Shaping a minibinder against PapD

The starting design is a 63-residue minibinder modelled with two of its strands lying along strands of PapD, a chaperone for P pilus assembly.

Starting binder: MKIEVEAELDDDGKLTVKRVRIDGRDRDPVEIEVTRAGVAIADVEIDDGLIIRIIVIAIRLRP

PapD target: MLKVISSGLLALLVSSAASANMFVDRSIVEFVAGQAPQQDIRVSNRGNDQMYVQVEVLDVLQPGTNEETREAVTNLADMTLLATPKQFVLPPQGERAVRLVALAEPGEVDQVYRVNVTPILPPLADTEASVVRVVVAYQLLVLVLPENPREDLVVTRDGNVLKFENRGNSYVLLADGQQCITENCSNLPTTRLYAGNSWEVELESSDVVASYRLTTFAGSRTVTW

Here is the predicted structure of the unmutated complex.
């Protein structure tokens, strides 16, 4: 008696490795009142093939909340941050500056943008085989700080819960977080806490000493609780 | 920068990202988007605000 074993569902698992050929020289761009309203990022092609690059500015609404959205602006009359050029060619080993221009007056709080820098893919040709491609793009953070930035972070600890409230008008970056008992440490999550936002971190116990490196418009410092 | 991606493509053309590794380190995507066209996007936040967007494209032949 011949028994046939059949799989009812067959899925293809694919592992692919890729090297990123496109690079950017900055991850965050800040515009400060009274400074130049333009800054450049450099986009480079470290590969051996020509590429096309597209640049897109997104307005970030309700940044750092569960309601955060990222919305493209295509009408020039409505733009508050300009990126130029919006499309360009990078020859092999070439590089190009993309100029960011802050067009709007500073607001009462940080104005938050993302800038997509994306290789434009040619249309995929019809093929007889399965093809997997991996494309690497970047989304940069751009901030336009208020004219008079003010730091006002309220931190309270209730047992194993550490609570942060940003009552200032500009972000606080909480990074390099650690919780330690004596010399036994583990990491805490990183976040950028925008003006008016609150954030909680649950600690492993009420006995840990928690620390963060806090970065604002005014600089960085390490604080413990 | 070396990026390693493990993905699964099913018979319906749905592509799912299972694992992302950047320069030898496993990373947890902050966002994964899957489309019907065999495209999956995994966003990985690096350092203090850069997002690396990894776009995986698979084409499955019709019979």
């Amino acid at each position: 008696m011949l028994k046939v074993i059949s799989s009812g569902l067959l899925a293809l698992l694919v592992s692919s490795a890729a090297s990123a050929n496109m690079f950017v020289d900055r991850s965050i761009v800040e515009f400060v009142a009274g400074q130049a309203p333009q800054q450049d990022i450099r986009v480079s092609n470290r590969g051996n093939d020509q590429m096309y690059v597209q640049v897109e500015v997104l307005d970030v609404l309700q940044p750092g909340t569960n309601e955060e959205t990222r919305e493209a602006v295509t009408n020039l009359a409505d733009m508050t941050l300009l990126a130029t050029p919006k499309q360009f060619v990078l020859p092999p080993q070439g590089e190009r500056a993309v100029r960011l221009v802050a067009l709007a007056e500073p607001g009462e709080v940080d104005q938050v943008y993302r800038v997509n820098v994306t290789p434009i893919l040619p249309p995929l040709a019809d093929t007889e085989a399965s093809v997997v491609r991996v494309v690497v793009a970047y989304q940069l953070l751009v901030l336009v700080l208020p004219e008079n930035p003010r730091e006002d972070l309220v931190v309270t600890r209730d047992g194993n819960v550490l609570k942060f409230e940003n009552r200032g008008n500009s972000y606080v970056l909480l990074a390099d977080g650690q919780q330690c008992i004596t010399e036994n440490c583990s990491n805490l999550p990183t976040t950028r806490l925008y003006a008016g936002n609150s954030w909680e971190v649950e600690l492993e116990s009420s006995d840990v000493v928690a620390s963060y490196r806090l970065t604002t418009f005014a600089g960085s410092r390490t604080v413990t609780w | 920068m070396k990026i390693e991606v493990e993905a699964e493509l099913d018979d319906d053309g749905k592509l799912t990202v299972k694992r992302v590794r950047i320069d030898g380190r496993d990373r947890d995507p902050v966002e994964i988007e899957v489309t019907r066209a065999g495209v999956a996007i995994a966003d990985v936040e690096i350092d203090d605000g850069l997002i690396i967007r990894i776009i995986v494209i698979a084409i499955r032949l019709r019979p």

The binder's first strand forms backbone hydrogen bonds with the target between Leu12 and Ala18, and its fifth does so between target Val131 and Gln139. The loop leading into the fifth strand sits by target Ser27 and Arg114. All structures and effects on binding here come from computation, not experiment.

Each candidate makes several swaps in the template, the best binder so far, which is initially the starting design.

Would the binder bind better or worse with phenylalanine in place of Ala7, aspartate in place of Ile52 and proline in place of Arg53? Far worse, by prediction, and no reliable pose emerges. In the template, Arg53 pairs its backbone with target Ala137 and Ile52 rests on target Tyr138. Proline lacks the amide hydrogen used in strand pairing, and aspartate puts charge at a nonpolar contact, so either could disrupt the fifth strand.

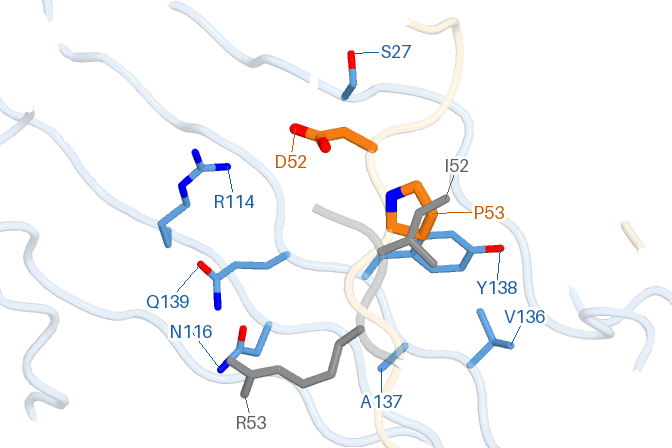
Proline at 53 and aspartate at 52, overlaid on the template's pose near target Ala137 and Tyr138, with old side chains gray, new ones orange and target residues blue. These views use one predicted model apiece and draw its polar contacts as dashes; the discussion ignores those that don't recur across predictions.

Does putting aspartate in place of Leu50 and isoleucine in place of Arg53 help, hurt or do neither? It is predicted to hurt. Position 50 leaves target Tyr138 and Leu140 and forms a salt bridge with target Arg192. The pose shifts, and binder positions 51 and 53 lose their backbone bonds to target Gln139 and Ala137, which probably outweighs the new charge pair.

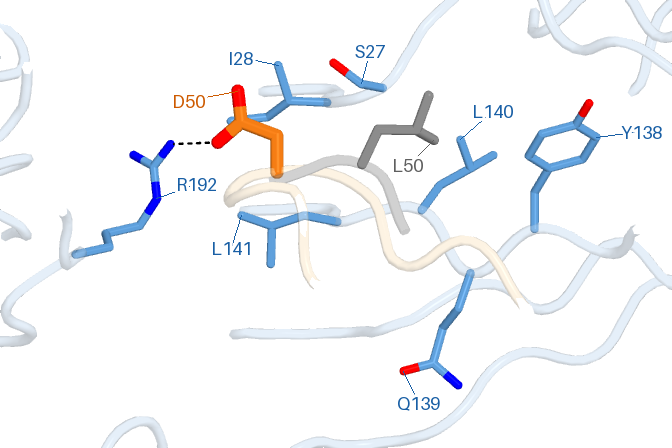
Aspartate in place of Leu50, with target Ser27, Leu141 and Arg192.

Imagine the template with threonine in place of Val5 and methionine in place of Ile51: how would its affinity compare? Predicted affinity is much lower, with no dependable pose. Val5 normally pairs with target Ser16, while Ile51 lies against target Arg114 and Gln139. Threonine adds polarity and methionine gives up the branching near the backbone that favors strands, so both pairings may suffer.

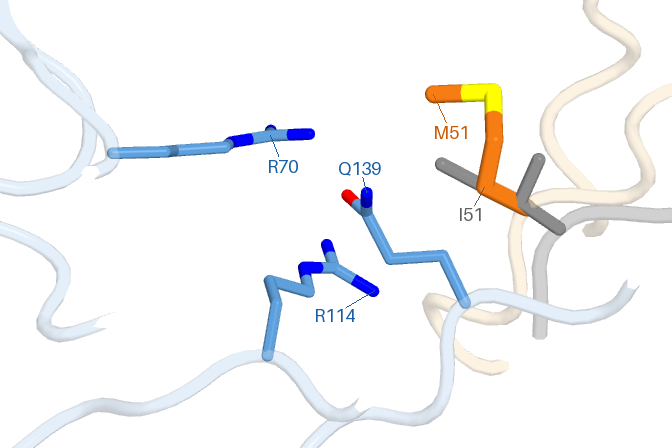
Methionine in place of Ile51, with target Arg70, Arg114 and Gln139.

Do leucine in place of Ala7, tyrosine in place of Leu50 and leucine in place of Ile55 hurt binding? Yes, modelled binding weakens. All three keep their target partners: Val14 for position 7, Ser27, Tyr138 and Leu140 for position 50, and Val135 for position 55. The contacts do not explain the decline.

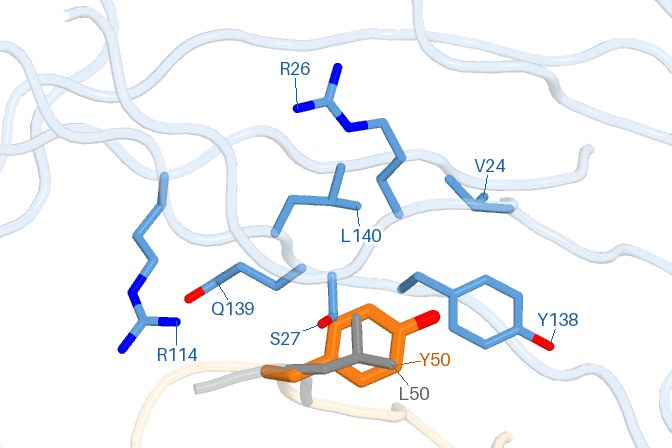
Tyrosine in place of Leu50, with target Ser27, Tyr138 and Leu140.

Is PapD recognized better with tyrosine in place of Arg53, valine in place of Ile54 and phenylalanine in place of Leu61? No, predicted recognition is far poorer. In the template, Arg53 lies on target Ala137, Ile54 only grazes the target, and Leu61 meets target Thr127 to Ala129. The candidate cannot be placed with confidence, leaving the cause unclear.

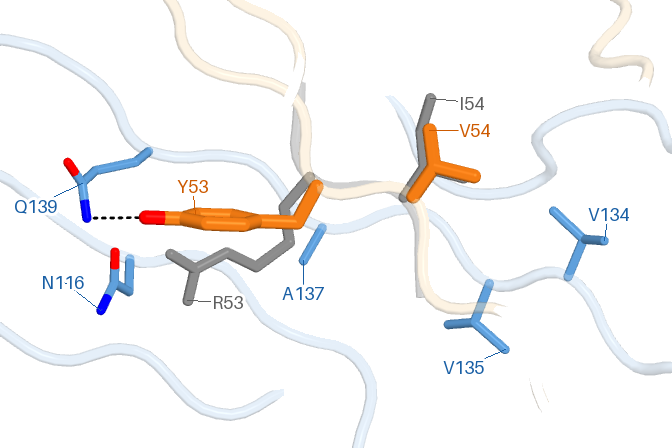
Tyrosine at 53 and valine at 54, with target Val134, Val135 and Ala137.

Would binding be better or worse with asparagine in place of Val5, threonine in place of Glu6 and valine in place of Gly49? Much worse, the calculation suggests, with no convincing pose. The backbone of Gly49 bonds to target Arg114, and branched valine may not suit that turn. Asparagine, a poor strand former, could also loosen the pairing with target Ser16.

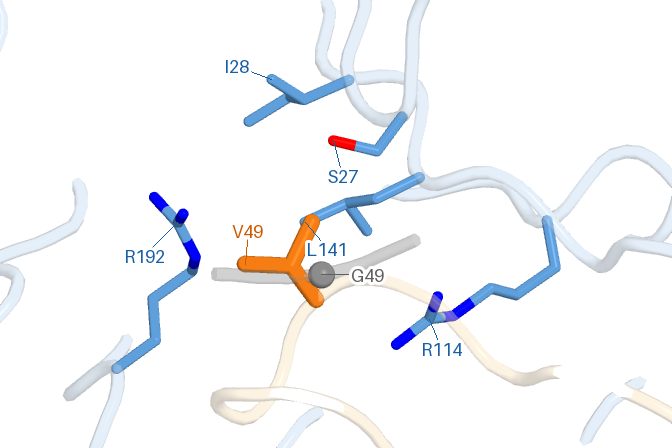
Valine in place of Gly49, with target Ser27, Arg114 and Arg192.

Are glutamate in place of Asp48, methionine in place of Leu50 and arginine in place of Ile59 helpful, harmful or neutral? Helpful, by prediction, and this becomes the template. Where Asp48 hardly reached the target, the longer glutamate meets target Leu173, bonds through its backbone to target Arg192 and forms a salt bridge with target Arg213, despite the like charge of target Asp176 nearby. Flexible Met50 keeps leucine's partners and adds target Val24. Arg59 trades packing against target Leu124 for a hydrogen bond to the backbone of target Ala125. Any of these may contribute.

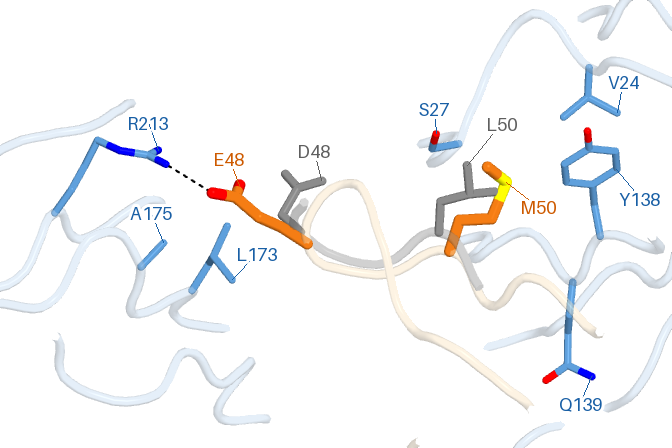
Methionine at 50 and glutamate at 48, with target Val24, Leu173 and Arg213.

How would affinity compare with tyrosine in place of Val5, asparagine in place of Asp10 and tryptophan in place of Arg53? It is expected to be far lower, and no trustworthy pose is found. Asp10 had little contact to lose, but Val5 and Arg53 pair with target Ser16 and Ala137, where large rings may be hard to accommodate together.

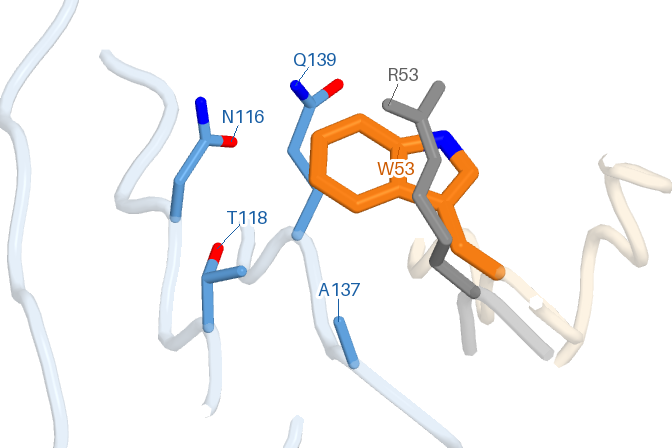
Tryptophan in place of Arg53, with target Asn116, Ala137 and Gln139.

Does binding suffer with isoleucine in place of Met1, glutamine in place of Glu48 and lysine in place of Arg59? Yes, it is predicted to. Position 1 moves from target Ala20 and Tyr138 to target Phe23, and neutral glutamine loses the salt bridge to target Arg213. Lysine gains one with target Asp126 while giving up the bond to target Ala125, apparently too little compensation.

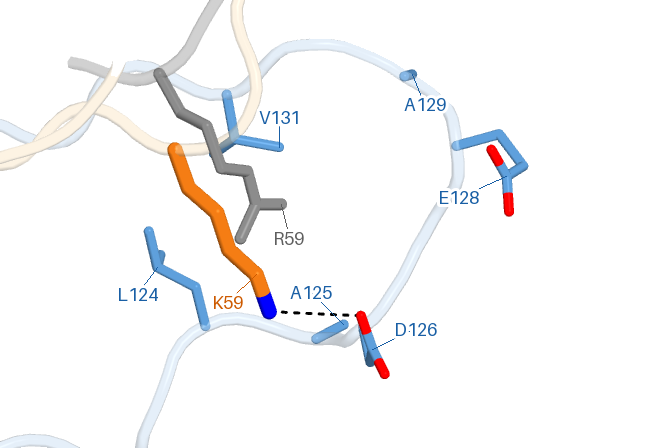
Lysine in place of Arg59, with target Leu124, Ala125 and Asp126.

Do histidine in place of Ala7, phenylalanine in place of Met50 and tyrosine in place of Ile51 improve recognition? No, computed recognition worsens. His7 adds contacts with target Val14 and Val132, and Phe50 keeps methionine's partners. However, Tyr51 no longer packs against target Gln139, and binder Asp47 loses its hydrogen bond to target Ser27. The rings may cost more in fit than they add.

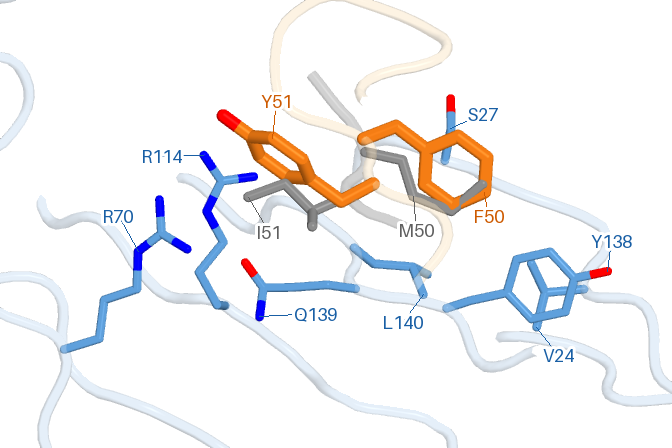
Phenylalanine at 50 and tyrosine at 51, with target Arg114, Tyr138 and Gln139.

Would the binder hold better or worse with glutamine in place of Arg53, methionine in place of Ile57 and glutamate in place of Ala58? Worse, according to the model. Strand pairing survives, Met57 adds target Val135, and Glu58 settles against target Val132. A charge on that nonpolar side chain may be costly, as may the lost backbone bond from binder Leu61 to target Ser130.

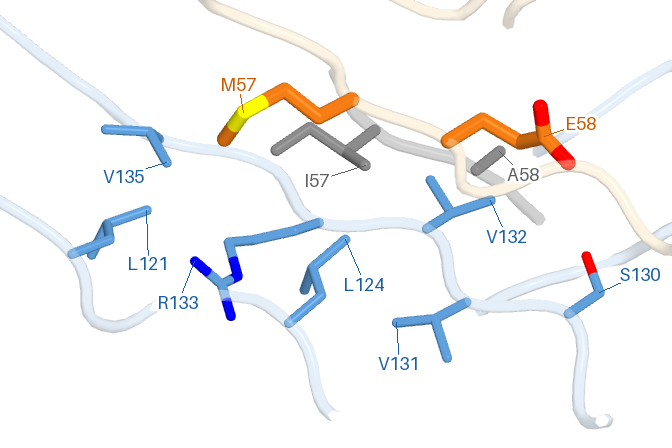
Methionine at 57 and glutamate at 58, with target Val132, Arg133 and Val135.

Do serine in place of Glu4 and leucine in place of Ile51 help, hurt or change nothing? They are predicted to hurt badly, leaving the pose uncertain. Glu4 had rested on target Ala17, and Ile51 on target Arg114 and Gln139. Leucine is just as nonpolar as isoleucine but branches farther out, so shape may matter at 51, though the serine could share the blame.

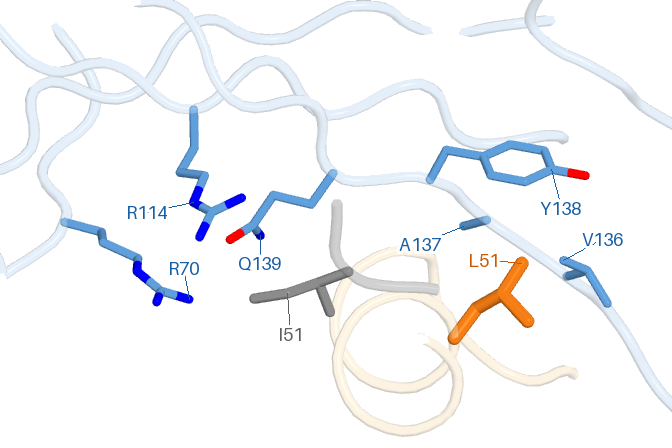
Leucine in place of Ile51, overlaid on the template's pose near target Arg114 and Gln139.

Picture alanine in place of both Asp11 and Leu61: where would affinity stand? Higher, by prediction, and both swaps join the template. Position 11 gives up its contact with target Leu10. Ala61 keeps its contact with target Ala129 and its backbone bond to target Ser130, and now also nestles against that serine. A small side chain may suit this target loop, but the contacts explain little of the gain.

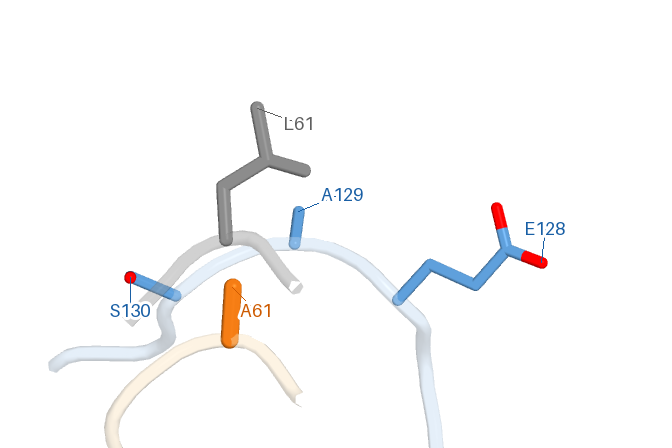
Alanine in place of Leu61, with target Glu128, Ala129 and Ser130.

Do valine in place of Ile3 and asparagine in place of Gly49 hurt binding? No, they are predicted to help, and both are carried forward. Val3 preserves the contacts with target Ala18 and Val136. Asn49 keeps the backbone bond to target Arg114, adds hydrogen bonds to target Ser27 and Arg192, and touches target Ile28. Asparagine can adopt turn shapes usual for glycine while offering a polar side chain, which plausibly suits this spot better than valine does.

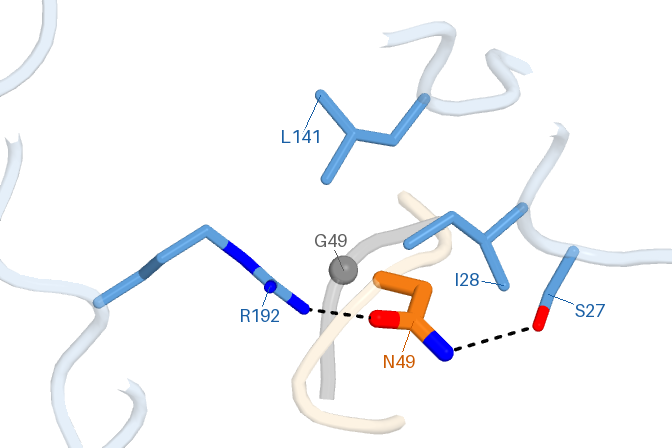
Asparagine in place of Gly49, with target Ser27, Ile28 and Arg192.

Does recognition improve with glycine in place of Asp10 and phenylalanine in place of Arg53? No, it declines in the model. Phe53 keeps arginine's contacts with target Ala137 and Gln139, and position 10 stays peripheral. Binder Val3 and Met50, however, lose target Val136 and Leu140 respectively, so the cost may be indirect.

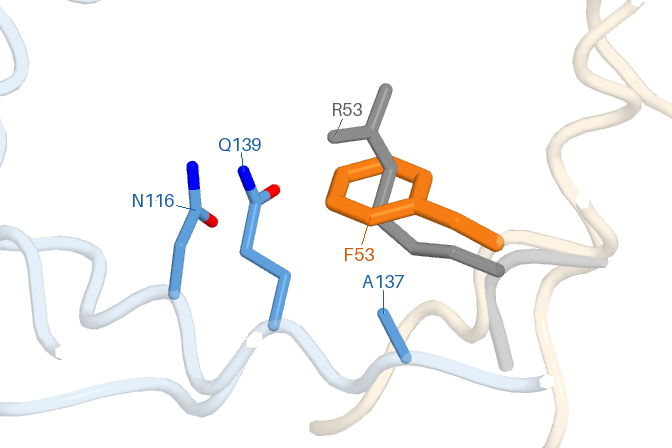
Phenylalanine in place of Arg53, with target Asn116, Ala137 and Gln139.

Is binding better or worse with histidine in place of Arg60 and phenylalanine in place of Arg62? Worse, the prediction says. The shorter histidine still touches target Leu12 but loses the hydrogen bond to the backbone of target Leu10, and phenylalanine forfeits the salt bridge with target Asp126. Arginine's reach and charge seem useful in this tail.

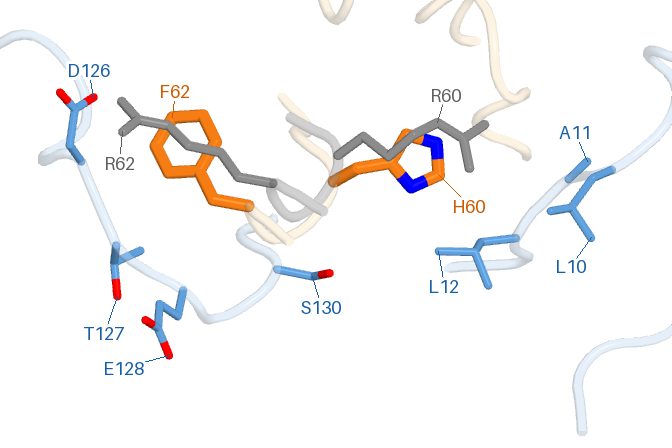
Histidine at 60 and phenylalanine at 62, with target Leu10, Leu12 and Asp126.

How do methionine in place of Glu4, aspartate in place of Glu6 and arginine in place of Ala11 rate: helpful, harmful or neutral? About neutral, by prediction, so the template stays. Met4 gains contact with target Ala17 and Asp6 bonds to target Ser15, while position 11 slips off target Leu9. These changes may cancel out.

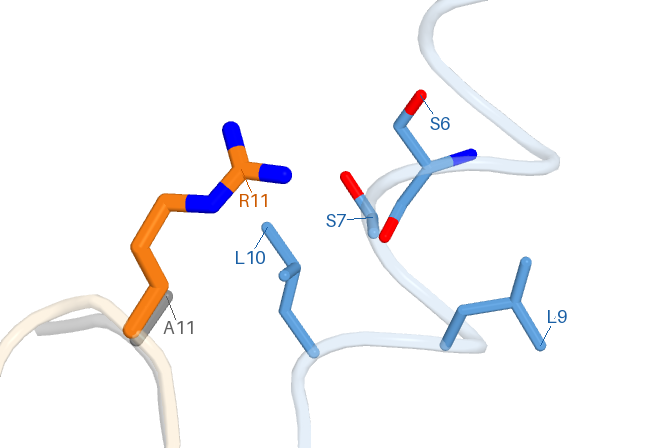
Arginine in place of Ala11, with target Ser7, Leu9 and Leu10.

Suppose the template had methionine in place of Ile51, tyrosine in place of Arg53 and phenylalanine in place of Ile55: how would affinity compare? It is computed to be lower. Tyr53 adds a hydrogen bond to target Gln139 and Phe55 stays on target Val135. Met51 keeps its backbone pairing but stops packing against target Arg114 and Gln139, again suggesting that isoleucine's shape matters.

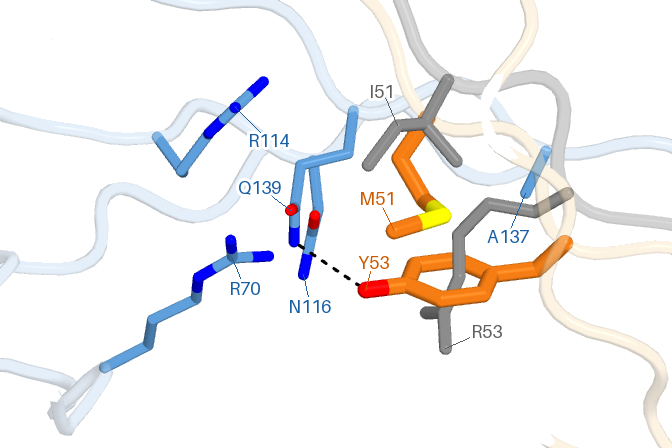
Tyrosine at 53 and methionine at 51, with target Arg114, Ala137 and Gln139.

The best design overall is the template that carries Val3, Ala11, Glu48, Asn49, Met50, Arg59 and Ala61. It is predicted to bind far better than the start, with a confidently modelled interface.

Final binder: MKVEVEAELDADGKLTVKRVRIDGRDRDPVEIEVTRAGVAIADVEIDENMIIRIIVIARRARP

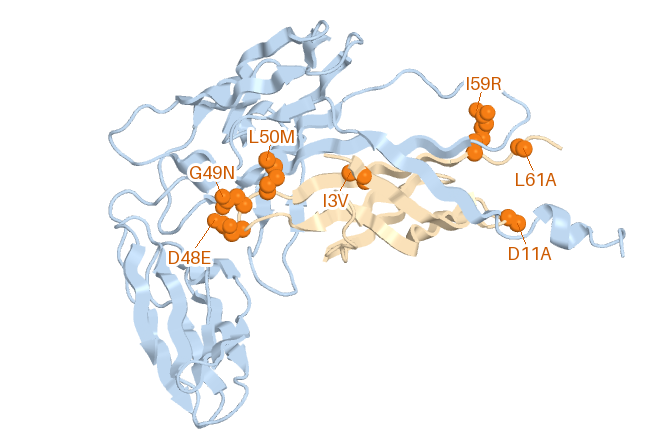
The final complex, with the target pale blue, the binder pale orange and side chains that differ from the start as orange spheres.

The predictions favor a binder that preserves both strand pairings, through positions 1, 3, 5, 7 and 9 along target Leu12 to Ala20, and positions 51, 53, 55, 57 and 59 along target Val131 to Gln139. No swap is tested alone, so individual preferences are inferences. The strands seem to want branched nonpolar side chains, as in Val3, Val5, Ile51 and Ile55, along with small Ala7 and long Arg53.

Around them, the predictions favor Glu48 reaching target Leu173, polar Asn49 bonding to target Ser27 and Arg192, and flexible, nonpolar Met50 on target Tyr138 and Leu140, with arginines at 59, 60 and 62 flanking a small residue at 61. They argue against proline in a paired strand, added bulk at 7, negative charge at 50, 52 or 58, and replacing Val5, Ile51 or Arg53, even when the replacement adds a contact.